A nanobody against a legumin type B-like protein

A phenylalanine on one strand of the target, a legumin type B-like protein from Pentapetalae, meets both CDR2 and CDR3 of the starting nanobody. The structures and binding outcomes described here are all computed predictions, and none has been measured.

Target sequence: METDLSPKLAKKVYGGDGGAYYAWCPEELPMLRQGNIGAAKLALEKNGFALPRYSDSAKVAYVLQGSGVAGVVLPEKEEKVVAIKKGDAIALPFGVVTWWYNKEDTELVVLFLGDTKTGHKAGSFTDFYLTGSNGIWRCARY

Starting nanobody: DVQLVESGGGLVQPGGSLRLSCAASESTFSKYTMAWYRQGPGEQRELVAVIISDGSAGYADSVKGRFTISRDNAKNMVYLLMSNLRPEDTAVYYCNRLFRGPWGQGTQVTVSS

Predicted starting complex, target first:
Amino acid sequence: METDLSPKLAKKVYGGDGGAYYAWCPEELPMLRQGNIGAAKLALEKNGFALPRYSDSAKVAYVLQGSGVAGVVLPEKEEKVVAIKKGDAIALPFGVVTWWYNKEDTELVVLFLGDTKTGHKAGSFTDFYLTGSNGIWRCARY
Amino acid sequence: DVQLVESGGGLVQPGGSLRLSCAASESTFSKYTMAWYRQGPGEQRELVAVIISDGSAGYADSVKGRFTISRDNAKNMVYLLMSNLRPEDTAVYYCNRLFRGPWGQGTQVTVSS
């Protein structure tokens, strides 16, 4: 059995006016499935707003580029709004709800890496949206 | 917990305007991202607009350019100014925090000639 080790680009999962969400899939990167590793990234243009979601997997979010604001809601807790910038990491335990917002000109890029052992599909995150649908909006200027 | 009371709905002709209000009971209201949702007859509730604690706002494509969300943190109020209303905007409108919480009764908006 020959395992494909070739590097792959992330594929767009969804997008909107404000940006897009990408994932590396285990079908193209079988080692993600074998290792129970999820990998995804969010890219937000200026005024891009990623709608609230939670995941079947615990993750670390790492800011690859830009700066912005994240909303973080732990189970049974109030929303916490935090500033984020390139180089920051945020731990996202199982069940946390997040939303992401870029008010700046520089594109905000956030990498998500996580453990998919408790998830629905090995090597892939399953996300759930509080609004009933996924989306990345573009907010009006303040 | 936050209690939310929506008001300002009514019957309006196509092309008309309405301003919806949402009164929140909690003094820490200004920390929350707030939203308006709507639910038409036989439909699921859908997100219409959001407003972040800093006042930045976002909209669903179906209402962009016609609706404006705003907030007054001193009064614990959120507003939705609806302009150029269409029959498809007919729905019960609810305000809430962006993530789950108790729903109010909503306010009915009917756009009809």
């Amino acid at each position: 059995m020959e395992t494909d080790l070739s590097p792959k680009l992330a594929k767009k999962v969804y997008g909107g006016d404000g940006g897009a969400y990408y994932a590396w899939c285990p079908e193209e990167l079988p080692m993600l499935r074998q290792g129970n590793i999820g990998a995804a990234k969010l890219a937000l243009e200026k005024n891009g707003f990623a709608l609230p979601r939670y995941s079947d997997s615990a993750k670390v979010a790492y800011v690859l580029q830009g700066s912005g604001v994240a909303g973080v809601v732990l189970p049974e807790k109030e929303e916490k709004v935090v500033a984020i910038k390139k180089g920051d990491a945020i731990a996202l335990p199982f069940g946390v709800v997040t939303w992401w917002y870029n008010k700046e000109d520089t594109e905000l890029v956030v990498l998500f890496l996580g453990d998919t052992k408790t998830g629905h599909k090995a090597g892939s995150f399953t996300d759930f949206y509080l609004t009933g649908s996924n989306g990345i909006w573009r907010c009006a200027r303040y | 917990d936050v209690q939310l009371v929506e008001s300002g709905g009514g019957l309006v002709q196509p092309g008309g305007s309405l301003r919806l209000s949402c009164a929140a009971s909690e003094s820490t209201f200004s920390k929350y991202t707030m939203a308006w949702y709507r639910q038409g007859p036989g439909e699921q509730r859908e997100l219409v607009a959001v407003i972040i604690s800093d006042g930045s706002a976002g909209y669903a494509d179906s209402v962009k350019g016609r609706f404006t969300i705003s907030r007054d943190n001193a009064k614990n109020m959120v507003y939705l100014l609806m302009s150029n209303l269409r029959p498809e905007d007919t729905a019960v409108y609810y305000c809430n925090r962006l993530f789950r919480g108790p729903w109010g009764q909503g306010t009915q908006v009917t756009v009809s000639s």

Numbering is sequential along each chain and follows no antibody scheme. The phenylalanine, F49, belongs to an aromatic patch with target W99, Y101 and W137, which binder L47, V50, I52 and L98 cover between them. Binder Y32, T33 and R97 make polar contacts with the acidic target loop bearing E78 and E79. Each variant mutates the parent sequence, meaning the best binder so far.

Variant 1. G58D probably impairs binding, according to the prediction. In the parent sequence, this CDR2 glycine lies at the edge of contact with target W137, R138 and C139. The variant cannot be placed reliably, but there may be too little room here for a side chain, particularly one whose charge needs water.

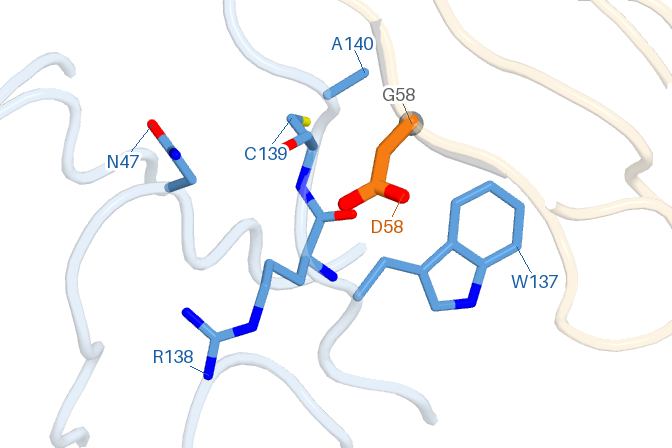
G58D laid onto the parent's pose near target W137, R138 and C139, with the old residue gray, the new side chain orange and target residues blue. Dashes in these pictures mark polar contacts in a single prediction; the text follows the consensus of the predictions, so the two can differ.

Variant 2. Given Y32N, I52Y and D54L, the variant is expected to fall short of the parent sequence in binding. In CDR1, Y32 hydrogen-bonds to target E78; in CDR2, I52 rests against target F49 and Y101, and D54 pairs with target K103. Leucine cannot preserve that salt bridge, but without a dependable structure no single mutation can be blamed.

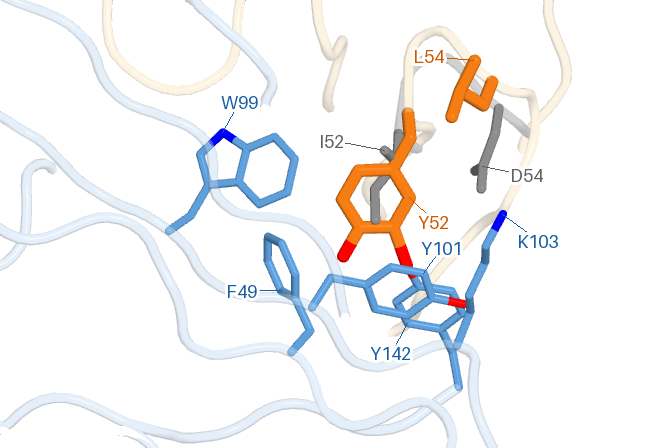
I52Y and D54L with target F49, W99, Y101 and K103.

Variant 3. It would seem that A57I, Y59V and L98M leave predicted affinity about where it was. Binder I57 keeps the main-chain hydrogen bond to target A140 and reaches target Y142, while position 59 still only grazes target W137. In CDR3, methionine covers target F49, P52 and W99 as leucine does. Binder R97 loses its salt bridge to target E78, perhaps offsetting any gain. The parent sequence stands.

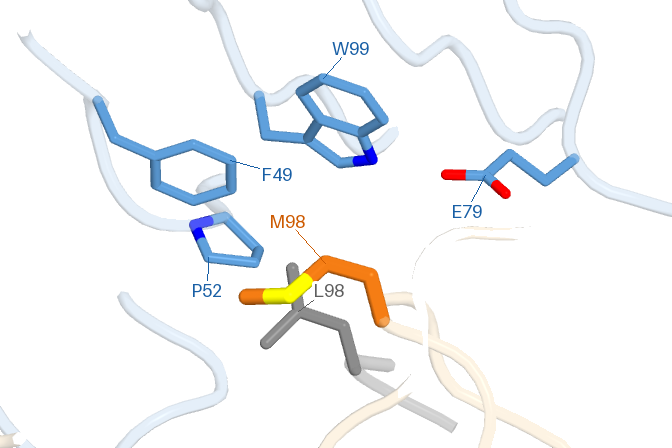
L98M with target F49, P52, E79 and W99.

Variant 4. Judged against the parent sequence, the modelled hold of the I52W, Y59F and R100F variant is neither firmer nor looser. The broad indole of W52 retains target F49 and Y101 and extends to target W99 and C139. Binder F59 meets target Y142, while F100 finds no steady partner. Against these additions, CDR1 lets go of target E78 and E79. The mutations are not kept.

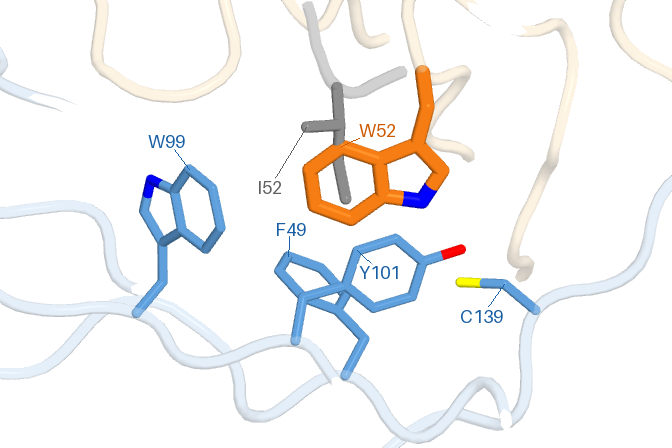
I52W with target F49, W99, Y101 and C139.

Variant 5. With the parent sequence as the baseline, T33I, I52G and Y59W lower predicted affinity. In the parent, the backbone of T33 bonds to target E79, and Y59 skims target W137. Glycine at 52 removes the side chain that covers target F49 and Y101. That is a plausible cost, although it is not isolated and the variant's placement is uncertain.

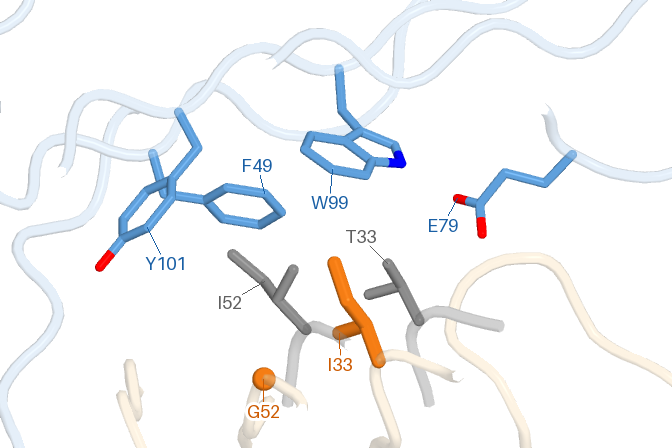
T33I and I52G with target F49, E79, W99 and Y101.

Variant 6. I52V, G55R and G58R are predicted to impair binding severely. Valine shortens the side chain facing target F49 and Y101, and arginines replace glycines lying close to target Y142 and to target W137 through C139. No trustworthy complex emerges. Bulk and positive charge may both be unwelcome beside a target segment that carries R138 and R141.

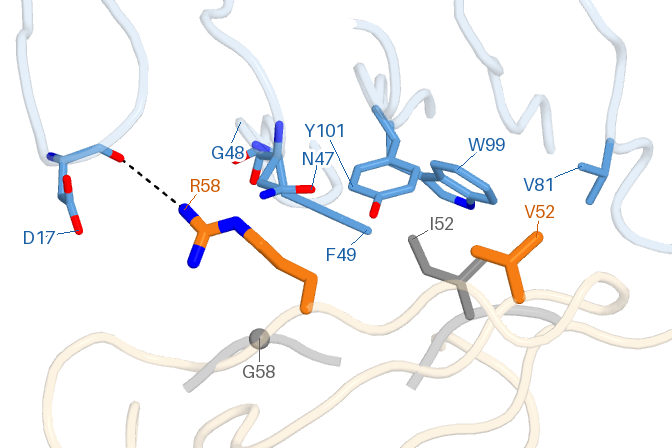
G58R and I52V with target D17, N47, F49, W99 and Y101.

Variant 7. Given I52W alone, the variant is expected roughly to equal the parent sequence in binding. Tryptophan again adds target W99 and C139 to isoleucine's contacts, and framework L47 gains a main-chain bond to target T131. Binder Y32 and T33 again release the acidic loop, so this mutation suffices for the exchange seen in variant 4. Gains and losses appear to balance, and the parent is retained.

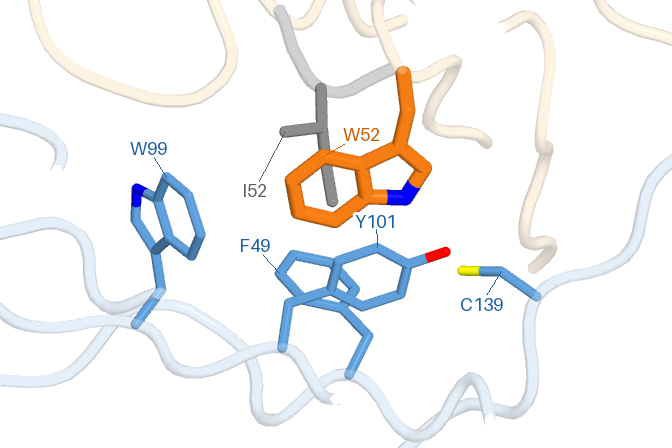
The single mutation I52W with target F49, W99, Y101 and C139.

Variant 8. It would seem that T33R, D54I and L98I leave computed affinity far lower. D54I removes the charge that pairs with target K103, and L98I reshapes the side chain on target F49, P52 and W99. Arginine at 33 might complement target E79, to which the parent's backbone bonds, but could be too long for the space. With no reliable pose, these effects cannot be separated.

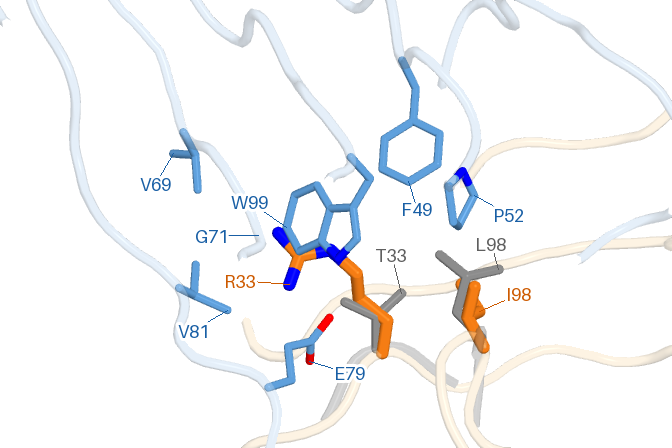
L98I and T33R laid onto the parent's pose near target F49, P52, E79, V81 and W99.

Variant 9. Judged against the parent sequence, the D54R, S56D and Y59S variant has much the same predicted hold. The salt bridge to target K103 passes from binder position 54 to D56, which also pairs with target R141 and keeps the hydrogen bond to target Y101. Binder R54 makes a backbone hydrogen bond with target R141 but brings like charges together. Position 59 stays marginal, and binder R97 loses its pairing with target E78. The rearrangement is not carried forward.

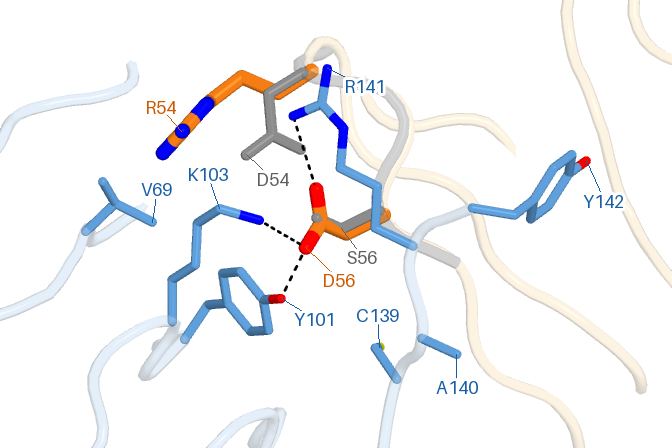
S56D and D54R with target Y101, K103 and R141.

Variant 10. With the parent sequence as the baseline, I52W, A57M and L98I raise predicted affinity greatly. The pose shifts, with W52 spanning target F49, W99, Y101 and C139, and I98 keeping leucine's partners. Binder M57 preserves the main-chain bond to target A140 and lays its flexible side chain along target R141 and Y142. CDR1 releases the acidic loop, but binder L47, Y59 and R97 gain contacts with target F49, Y142 and E79, respectively. Since I52W alone is neutral, the benefit appears to require one or both companions. This variant becomes the parent sequence.

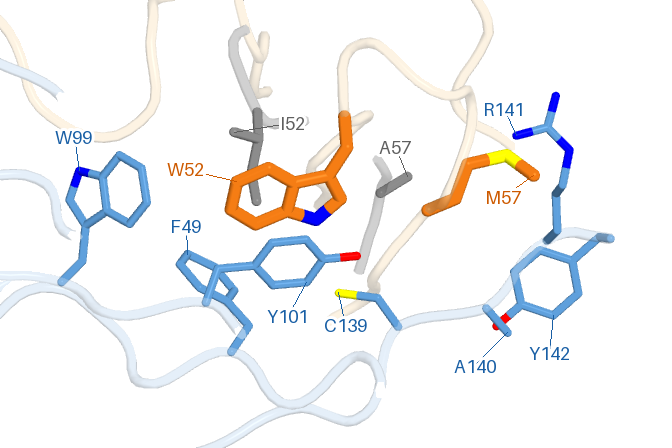
I52W and A57M with target F49, W99, Y101 and C139 through Y142.

Variant 11. T33S probably improves binding, as modelled. Neither threonine nor serine at this CDR1 position has a lasting contact with the target in the shifted pose, so the contacts do not explain why removing a methyl group helps. S33 joins the parent sequence.

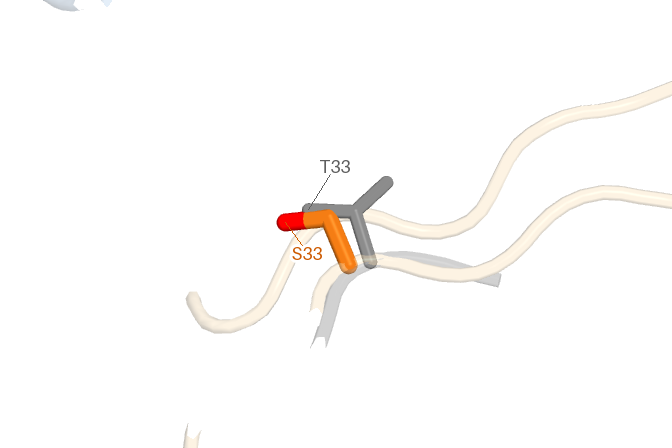
T33S, with no target residue near enough to be drawn.

Variant 12. Given G58P, F99L and R100M, the variant is expected to fall far short of the parent sequence in binding. The parent's F99 sits against target P52, V73, V97 and L130, and R100 shares a main-chain bond with target E79. Leucine may fill that nonpolar surface less well, while proline may distort CDR2 beside target W137 and C139. Both are inferences, as the variant has no well-defined pose.

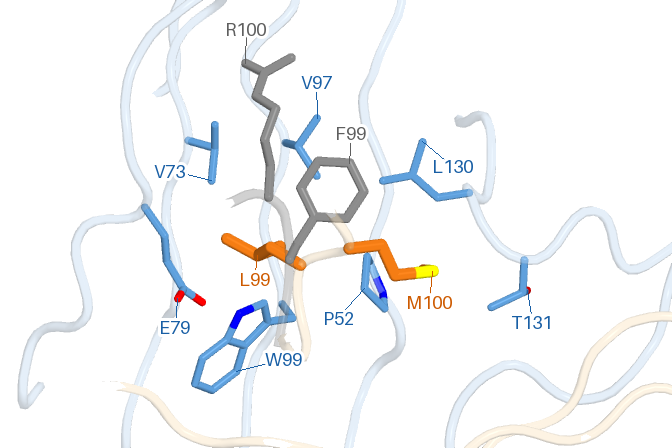
F99L and R100M with target P52, V73, E79, V97 and L130.

Variant 13. It would seem that W52S leaves predicted affinity much lower. Serine still touches target W99 but gives up target F49, Y101 and C139. The binder moves, its L47 and Y59 leaving target F49 and Y142, and CDR1 returns to the acidic loop. This single mutation suggests that the indole supports the parent's pose, and that the recovered CDR1 contacts cannot replace its packing.

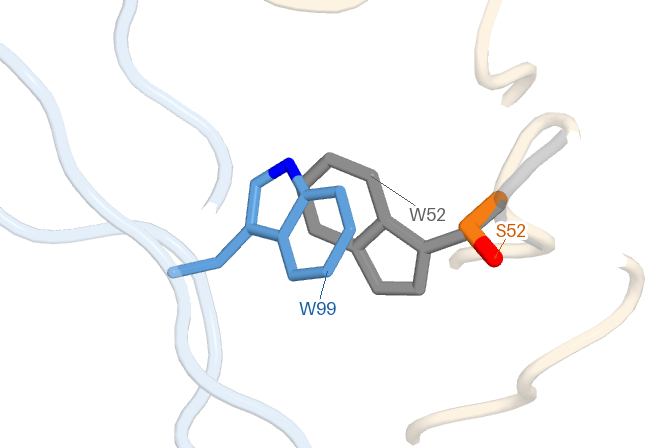
W52S beside target W99, with the parent laid onto the variant's pose.

Variant 14. Judged against the parent sequence, the computed hold of the G55P, I98L and R100H variant is far looser. Leucine at 98 still covers target F49 and W99, and H100 leans on target E78, but both positions lose their backbone hydrogen bonds with target E79. Proline, like glycine, only brushes target A140 and R141. Weaker anchoring of CDR3 is a likely cause, though strain from proline cannot be excluded.

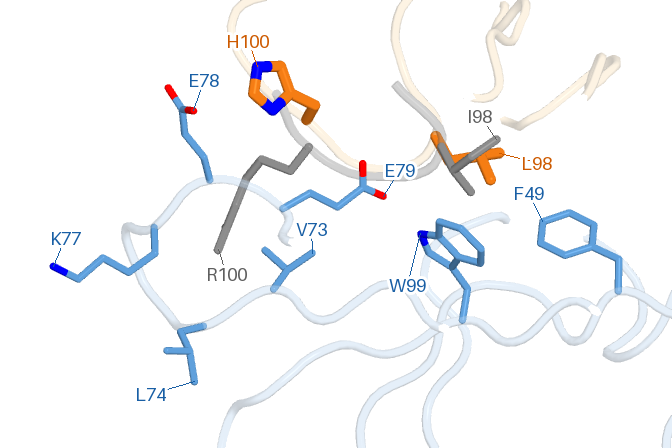
I98L and R100H with target F49, E78, E79 and W99.

Variant 15. With the parent sequence as the baseline, Y32L, S56N and G101W raise predicted affinity. The amide of N56 keeps serine's hydrogen bond to target N47, adds another to target Y101 and rests on target A140. In CDR3, a glycine that scarcely reaches target E78 becomes an indole lying on nonpolar target V73, P75 and V97. Position 32 has no steady contact before or after. Either new set of contacts could supply the gain, and all three mutations enter the parent sequence.

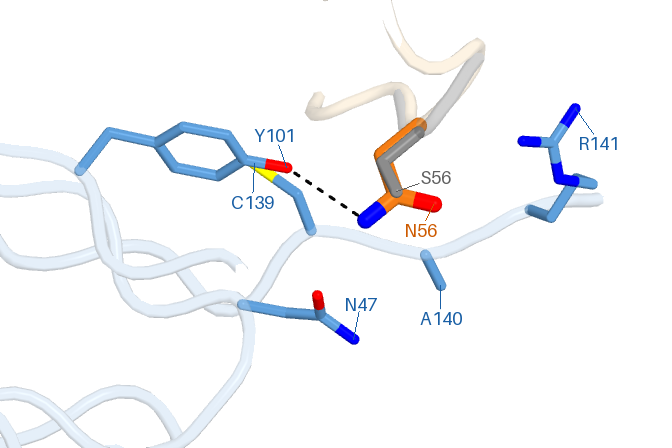
S56N with target N47, Y101 and A140.

Variant 16. G58D, I98F and W101Y are predicted to impair binding sharply. G58D repeats the unfavorable mutation of variant 1, beside target W137 and C139. Phenylalanine at 98 may crowd target F49 and W99, and tyrosine at 101 offers a smaller ring to target V73, P75 and V97. The complex is too uncertain to apportion the loss, and the parent sequence stands.

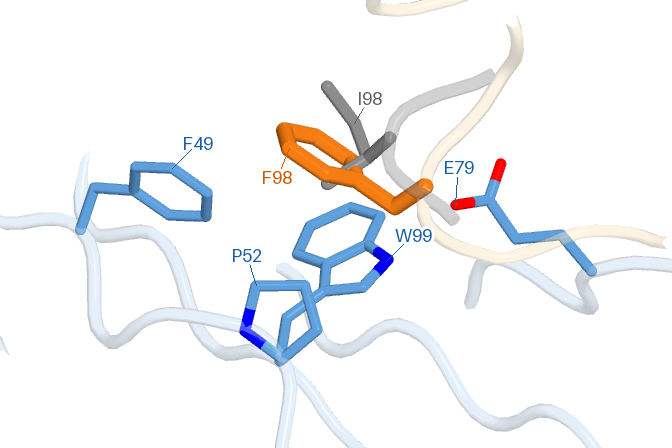
I98F laid onto the parent's pose near target F49, P52, E79 and W99.

The best design is variant 15, which carries Y32L, T33S, I52W, S56N, A57M, L98I and G101W. Its interface is modelled with confidence, and it is predicted to bind far better than the starting nanobody.

Final sequence: DVQLVESGGGLVQPGGSLRLSCAASESTFSKLSMAWYRQGPGEQRELVAVIWSDGNMGYADSVKGRFTISRDNAKNMVYLLMSNLRPEDTAVYYCNRIFRWPWGQGTQVTVSS

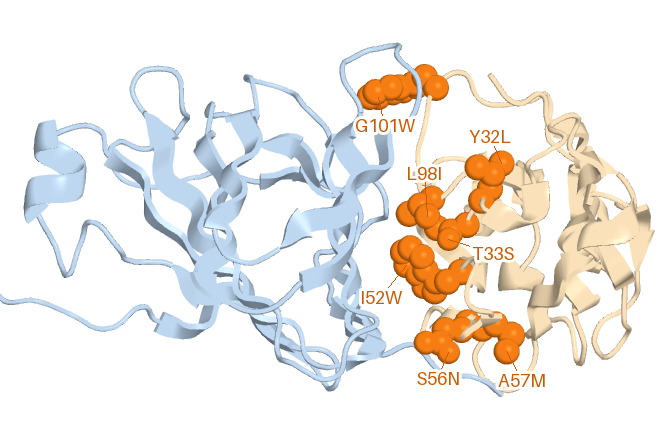
The final complex, with the target pale blue, the binder pale orange and side chains that differ from the start as orange spheres.

The predictions favor broad nonpolar coverage of target F49 and its aromatic neighbors, supplied by binder L47, V50, W52 and I98. Tryptophan at 52 brings no gain alone, yet is costly to replace with serine once M57 and I98 accompany it. Around this core, the favored binder has a long hydrophobic side chain at 57 against target R141 and Y142, and large aromatic rings at 99 and 101 on the surface around target V97. These preferences come from combined mutations.

At the polar edges, the predictions favor a hydrogen-bonding side chain at binder 56 for target N47 and Y101, main-chain pairing with target A140, and a CDR3 that meets target E78 and E79 with arginines and backbone hydrogen bonds. Serine is preferred to threonine at binder 33, for no evident structural reason. Binder 58 is best left as glycine, since every variant that replaces it fares worse, although only aspartate is tested alone. The other changes to avoid are a small side chain at binder 52 and combinations that cost CDR3 its backbone bonds to target E79.